# Reading a minibinder interface on a bacterial DUF3606 protein

An arginine on one of the target's helices shares a single binder aspartate with a second arginine, forming a charged cluster in the site. The target is a bacterial DUF3606 domain-containing protein, and the binder is a 77-residue helical minibinder. All structures here, and all gains or losses in binding, come from computation rather than measurement.

Target: MAELNTDKRDKLPDKAFAEPDKRAYPIEDKTHARNAKARASQAVKAGRMSKAEEQRIDRKADAVLKKG

Starting binder: SREAEAEELREQIFDAADGVIEQNGIEDPKDIAKLRRAASQMRDVSVFALEQNPKLKDSLPDLMADRFLAVVEELNQ

Modelled complex:
């Protein structure tokens, strides 16, 4: 199993994350944007994330998904 | 506590796996089980990785989501 590394993630600008200040929930392409939305939804269901935080993530992820 | 931190990490890793399952439309129970088993194994690897580099705490769920996407690609091959 491949070793975990952060090299690719570390090169992304802050705006490639749905939470840029935390550098969390990457949305660099449509696949990541879809996963960010799904992960946020699961976290809300589990009580680990507020609806307001999910909404912010969803807004940024949806912008990526609409680009094409 | 240590137990609370481990459970929190476990939950975030399984959130990442479940998110990958949902977004990729994985419905076959055998494939879902494979991804969830991989999440359990990756939890153990992630605990070890976090001990070596504690700053990974906030990035591990993102990194695990990328690993699960790679597993999905392998399942499709």
């Amino acid at each position: 199993m491949a070793e975990l590394n952060t090299d690719k993630r570390d090169k992304l600008p802050d705006k490639a994350f749905a939470e840029p200040d935390k550098r969390a929930y990457p949305i660099e392409d449509k696949t990541h944007a879809r996963n960010a939305k799904a992960r946020a939804s699961q976290a809300v269901k589990a009580g680990r994330m507020s609806k307001a935080e999910e909404q912010r993530i969803d807004r940024k992820a949806d912008a990526v998904l609409k680009k094409g | 506590s240590r137990e609370a931190e481990a459970e929190e990490l476990r939950e975030q890793i399984f959130d990442a796996a479940d998110g990958v399952i949902e977004q990729n439309g994985i419905e076959d129970p055998k494939d879902i089980a494979k991804l969830r088993r991989a999440a359990s194994q990756m939890r153990d690897v992630s605990v070890f990785a976090l001990e070596q580099n504690p700053k990974l705490k906030d990035s591990l769920p993102d990194l695990m989501a990328d690993r699960f996407l790679a597993v999905v690609e392998e399942l499709n091959q």

Mutations are always in the binder. Each variant is compared with the reference, meaning the best design up to that point.

## Helix 1 opposite target Ala38

Computed for glutamate 11 to alanine plus glycine 19 to isoleucine: weaker binding. In the reference, Glu11 forms a salt bridge with target Arg48, and Gly19 grazes target Ala38 and Gln42. The variant has no reliable bound structure, so crowding by the branched isoleucine and loss of the charge pair are both only possibilities.

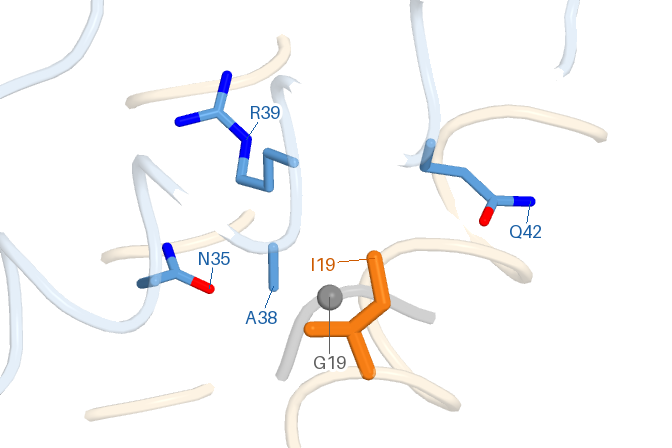
Glycine 19 to isoleucine near target Ala38 and Gln42, with the old side chain gray, the new one orange and target residues blue. In every panel, a dashed line is a polar contact in that particular model; a bond that most other predictions lack is treated as absent in the text.

For the glycine 19 to glutamate variant, the interface is predicted to bind much worse. Again the binder cannot be placed with confidence. An acid might seem to suit such an arginine-rich surface, but I suspect the spot facing target Ala38 is too cramped for a long, charged side chain.

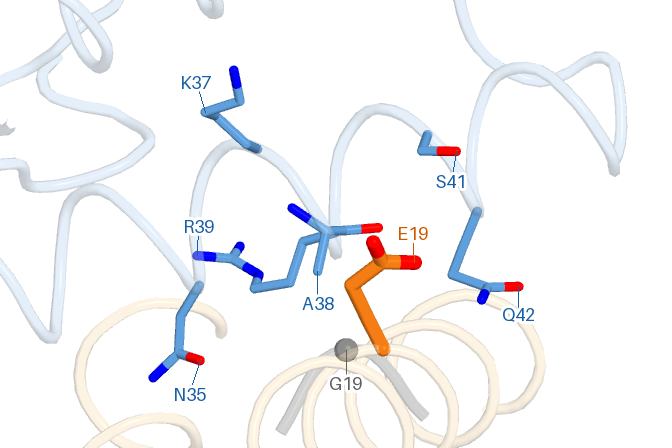
Glycine 19 to glutamate, overlaid on the reference pose, near target Ala38, Arg39 and Gln42.

The next variant combines glycine 19 to alanine with glutamate 22 to alanine, and is the stronger predicted binder. Ala19 rests against target Ala38 and Arg39, while position 22 gives up only a glancing touch on target Gln42. A methyl group plausibly fills a small gap, and alanine favors a helix more than glycine does, though either mutation could contribute. Both enter the reference.

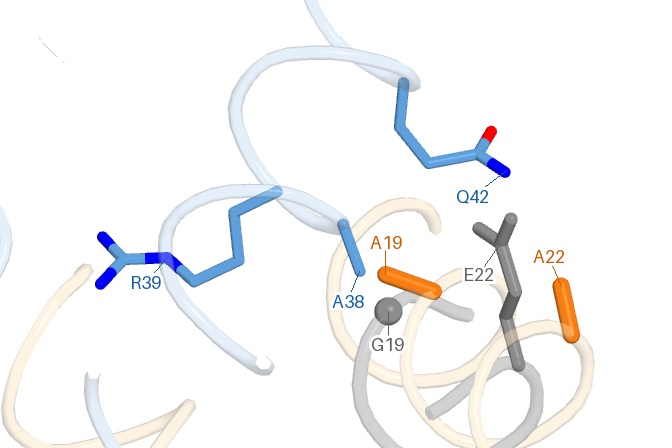
Glycine 19 to alanine and glutamate 22 to alanine, with target Ala38, Arg39 and Gln42.

## Helix 3 at the arginine pair

With that reference as the baseline, aspartate 62 to alanine plus arginine 67 to lysine sharply lowers predicted affinity. Asp62 normally bridges target Arg9 and Arg39, hydrogen bonds to the Tyr25 backbone and lies against Pro26. Binder Arg67 just leans on target Ala2. No dependable pose emerges, and the missing carboxylate is the likelier cause, although it is not tested alone.

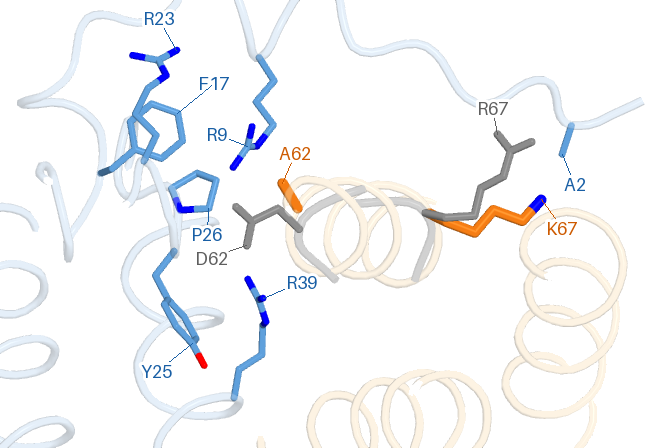
Aspartate 62 to alanine and arginine 67 to lysine, overlaid on the reference pose, with target Ala2, Arg9, Tyr25 and Arg39.

## Along the length of helix 1

With glutamate 11 to arginine and glutamine 23 to alanine, the binder's hold is expected to tighten. Position 11 loses its salt bridge to target Arg48. Gln23 had touched target Arg34, Asn35 and Ala38, hydrogen bonding to Asn35, whereas Ala23 keeps only Arg34. Those losses hardly explain a gain, but the binder may seat better, since its Met42 now reaches target Leu4 and its Asp62 reaches target Ala24. Both mutations are kept.

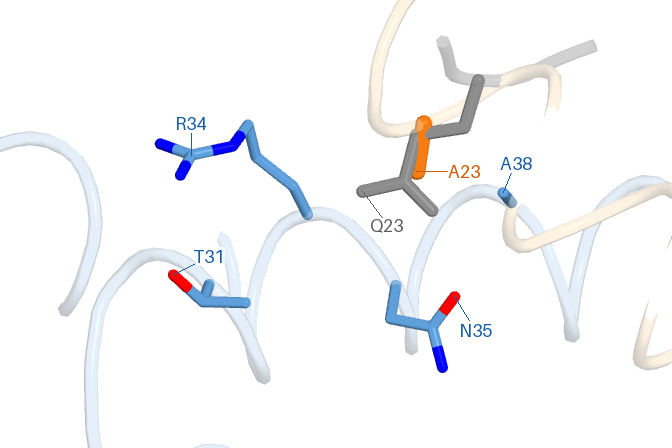
Glutamine 23 to alanine beside target Arg34, Asn35 and Ala38.

Aspartate 18 to asparagine is computed to give tighter binding. Either residue only brushes target Gln42, so direct contact offers no explanation. Elsewhere, binder Asp66 gains a salt bridge to target Lys8, which suggests an indirect benefit from removing the charge. Asn18 joins the reference.

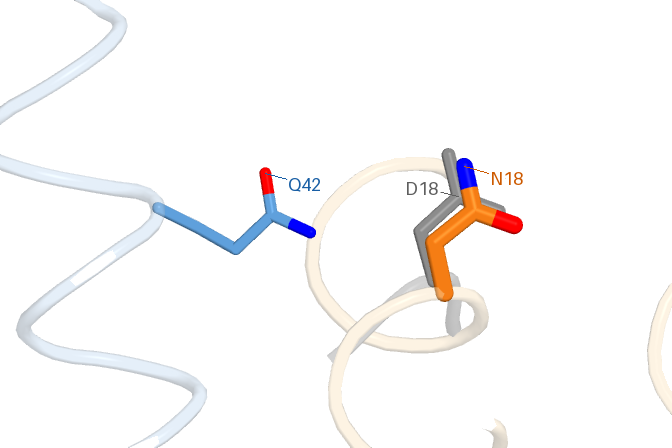
Aspartate 18 to asparagine next to target Gln42.

## Around target Leu4 and Asn35

The leucine 60 to tryptophan variant, on helix 3, is predicted to bind much worse. Tryptophan makes real contact with target Leu4, which leucine only skimmed, and binder Leu63 picks up target Asn5. However, binder Val45 loses Leu4 and the bridge from Asp66 to target Lys8 disappears. The large ring probably displaces the target's N-terminal stretch.

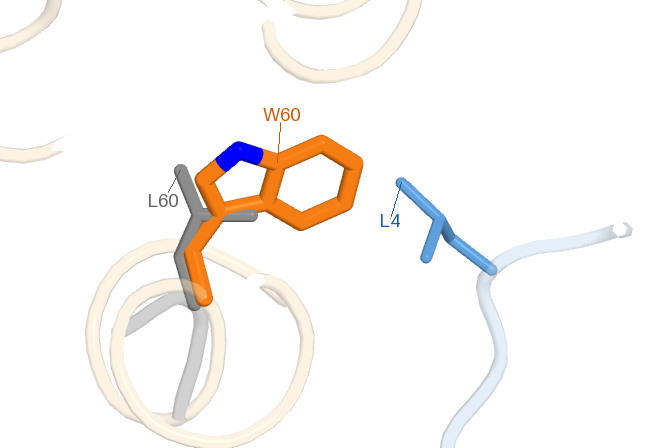
Leucine 60 to tryptophan beside target Leu4.

Built from the same reference, glutamate 8 to methionine with leucine 69 to phenylalanine is by far the weaker binder in the model. Position 8 drops a salt bridge to target Arg48. Leu69 fits against target Thr31, His32 and Asn35, while Phe69 trades the first two for Arg39, and binder Ala19 loses its own contact with that arginine. The ring may be intruding, but the lost charge could matter too.

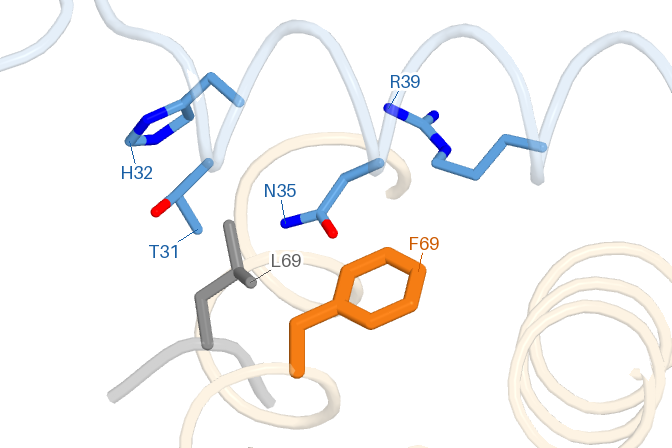
Leucine 69 to phenylalanine among target Thr31, His32, Asn35 and Arg39.

Serine 46 to tyrosine, on helix 2, greatly lowers predicted affinity. Tyrosine settles on target Leu4 where serine made only slight contact, but binder Met42 loses Leu4 and Asp66 again loses target Lys8. As at position 60, an added aromatic seems to disrupt more than it contributes.

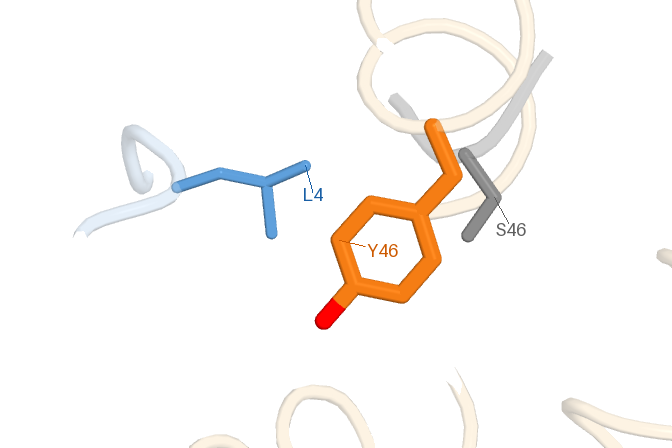
Serine 46 to tyrosine beside target Leu4.

When asparagine 18 to leucine is paired with leucine 69 to alanine, the hold is expected to loosen markedly. Leu18 makes no lasting target contact, and Ala69 retains only a trace of contact with target Asn35, leaving Thr31 and His32 behind. Alanine looks too short for this patch. The binder's contacts from Val45 to target Leu4 and from Asp66 to target Lys8 also go.

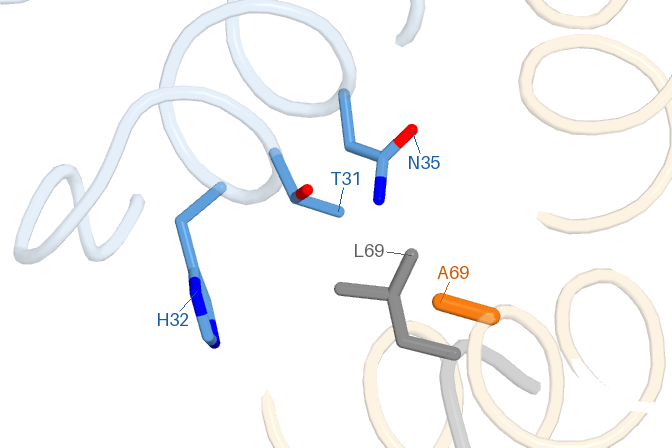
Leucine 69 to alanine, from the variant with Leu18, opposite target Thr31, His32 and Asn35.

Computed for serine 59 to alanine plus leucine 69 to alanine: much weaker binding. Position 59 stays against target Arg9, but Ala69 scarcely reaches the three residues that leucine covered. Binder Ala19 also loses target Arg39, and Asp66 loses target Lys8. Two poor variants sharing Ala69 point to the leucine's importance, although neither isolates it.

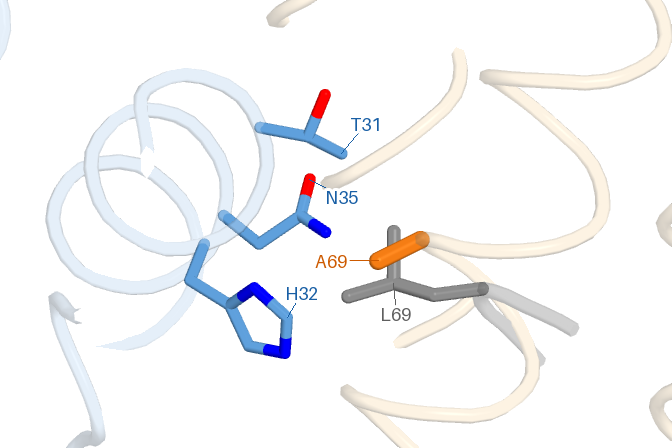
Leucine 69 to alanine, from the variant with Ala59, opposite target Thr31, His32 and Asn35.

## The target helix from Arg34 to Gln42

With aspartate 62 to asparagine and alanine 65 to valine, the interface is predicted to bind far worse, and no trustworthy pose is found. Asparagine keeps aspartate's shape but cannot form its salt bridges to target Arg9 and Arg39. Valine adds a branch where Ala65 lay against Arg39. Together with the Ala62 variant, this suggests the charge matters, though crowding at 65 could contribute.

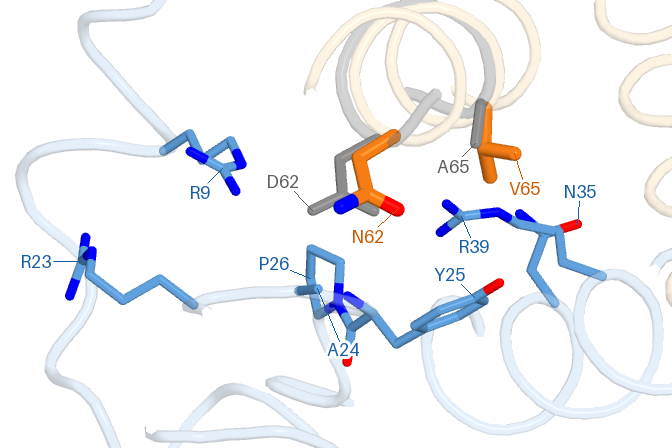
Aspartate 62 to asparagine and alanine 65 to valine, overlaid on the reference pose, with target Arg9, Tyr25 and Arg39.

The variant carrying asparagine 24 to glutamate and phenylalanine 48 to arginine is the stronger predicted binder. Asn24 hardly met target Thr31, whereas Glu24 forms a salt bridge with target Arg34. Binder position 48 has no persistent target contact either way. Farther along helix 1, Arg11 now lies against target Arg48, and Asp15 gains packing and a backbone hydrogen bond with target Gln42. The new charge pair is the obvious candidate, but the mutations are untested separately, and both carry forward.

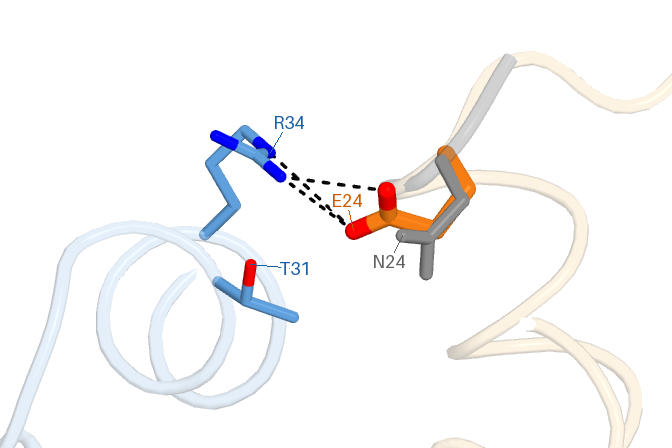
Asparagine 24 to glutamate near target Thr31 and Arg34.

Against this updated baseline, alanine 16 to asparagine lowers predicted affinity substantially. Ala16 had no regular target contact, while Asn16 reaches target Arg39. Binder Glu8 and Gln12 engage target Arg48 in place of Arg11, and Asp15 loses its hydrogen bond to target Gln42. Helix 1 may shift to accommodate asparagine, which is also a poorer helix former.

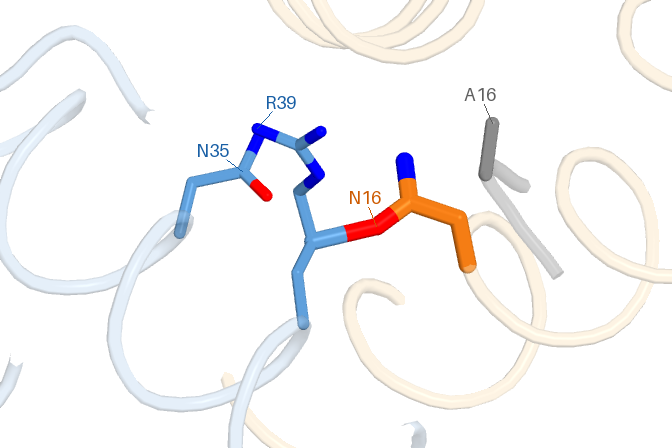
Alanine 16 to asparagine near target Asn35 and Arg39.

Given arginine 11 to tyrosine and alanine 65 to leucine, the modelled hold loosens considerably. Tyr11 removes a close approach of like charges but only grazes target Arg48. Leu65 contacts target Asn35 instead of Arg39, and binder Ala23 and Glu24 also engage Asn35. Meanwhile binder Gln41, Val45 and Leu56 lose target Met1, Leu4 and Thr6, respectively. Bulk at 65 may tilt the binder away from that N-terminal stretch, though Tyr11 could share the blame.

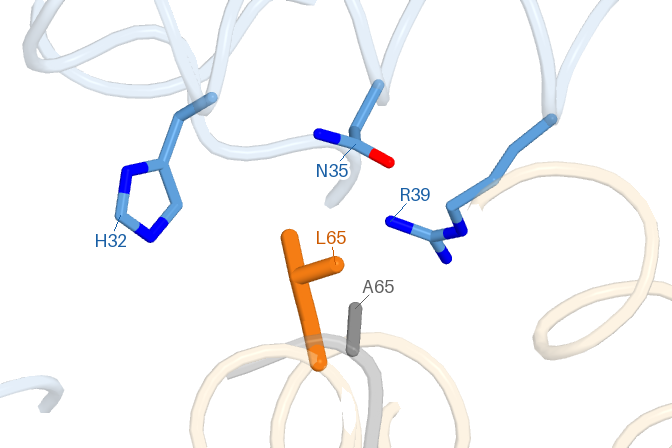
Alanine 65 to leucine among target His32, Asn35 and Arg39.

Alanine 19 to leucine is computed to bind much more weakly. Leucine keeps target Ala38 but swaps Arg39 for Gln42. Binder Arg11 loses target Arg48, and Asp15 loses its hydrogen bond to target Gln42. Taken with the isoleucine and glutamate variants, this suggests room for a methyl group and little more.

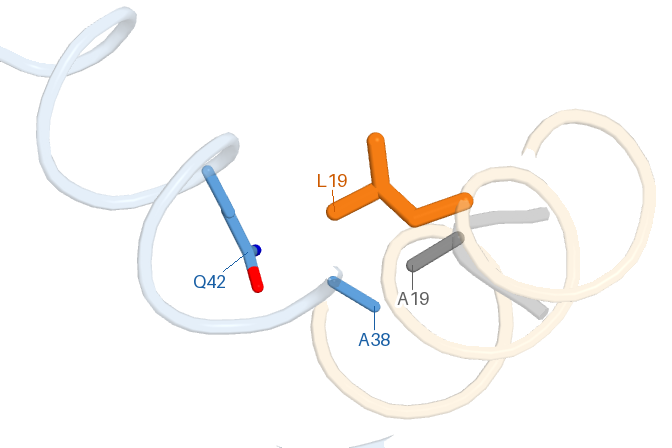
Alanine 19 to leucine, with the reference binder overlaid on the new pose, beside target Ala38 and Gln42.

## What the target wants from a binder

The best design overall carries Arg11, Asn18, Ala19, Ala22, Ala23, Glu24 and Arg48. Its interface is confidently modelled, and it is predicted to bind far better than the starting design.

Final binder: SREAEAEELRRQIFDAANAVIAAEGIEDPKDIAKLRRAASQMRDVSVRALEQNPKLKDSLPDLMADRFLAVVEELNQ

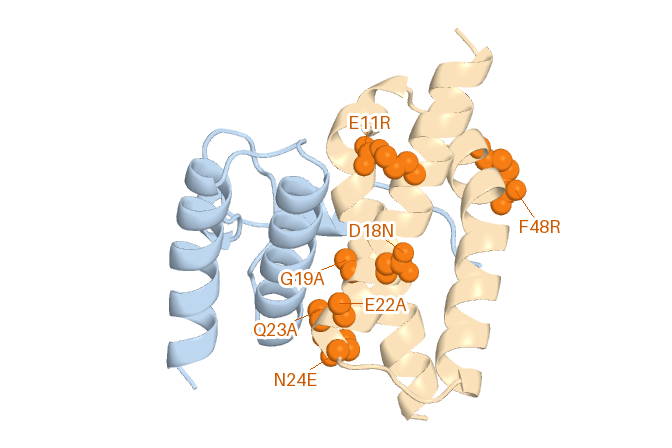
The final complex, with the target pale blue, the binder pale orange and side chains that differ from the start as orange spheres.

The predictions favor acids placed against particular basic residues of the target. Binder Asp62 between Arg9 and Arg39 has the best support, joined by Glu24 at Arg34, Asp66 at Lys8 and His32, and Asp15 at Arg48. Negative charge is not favored everywhere, since neutral asparagine does better at 18 and the bridge from 11 proves dispensable.

Against the target helix, the predictions favor alanine at binder positions 16, 19 and 65, with a medium-sized leucine at 69 covering target Thr31, His32 and Asn35. The target's N-terminal stretch rests on binder Gln41, Met42, Val45, Leu56, Leu63 and Arg67, none of which needs to change to reach the final design.

The changes to avoid, by these predictions, are neutralizing Asp62, enlarging those three alanines, replacing Leu69 with alanine or phenylalanine, and adding aromatics at 46 or 60. On this target, a larger side chain often gains one contact while the binder loses others.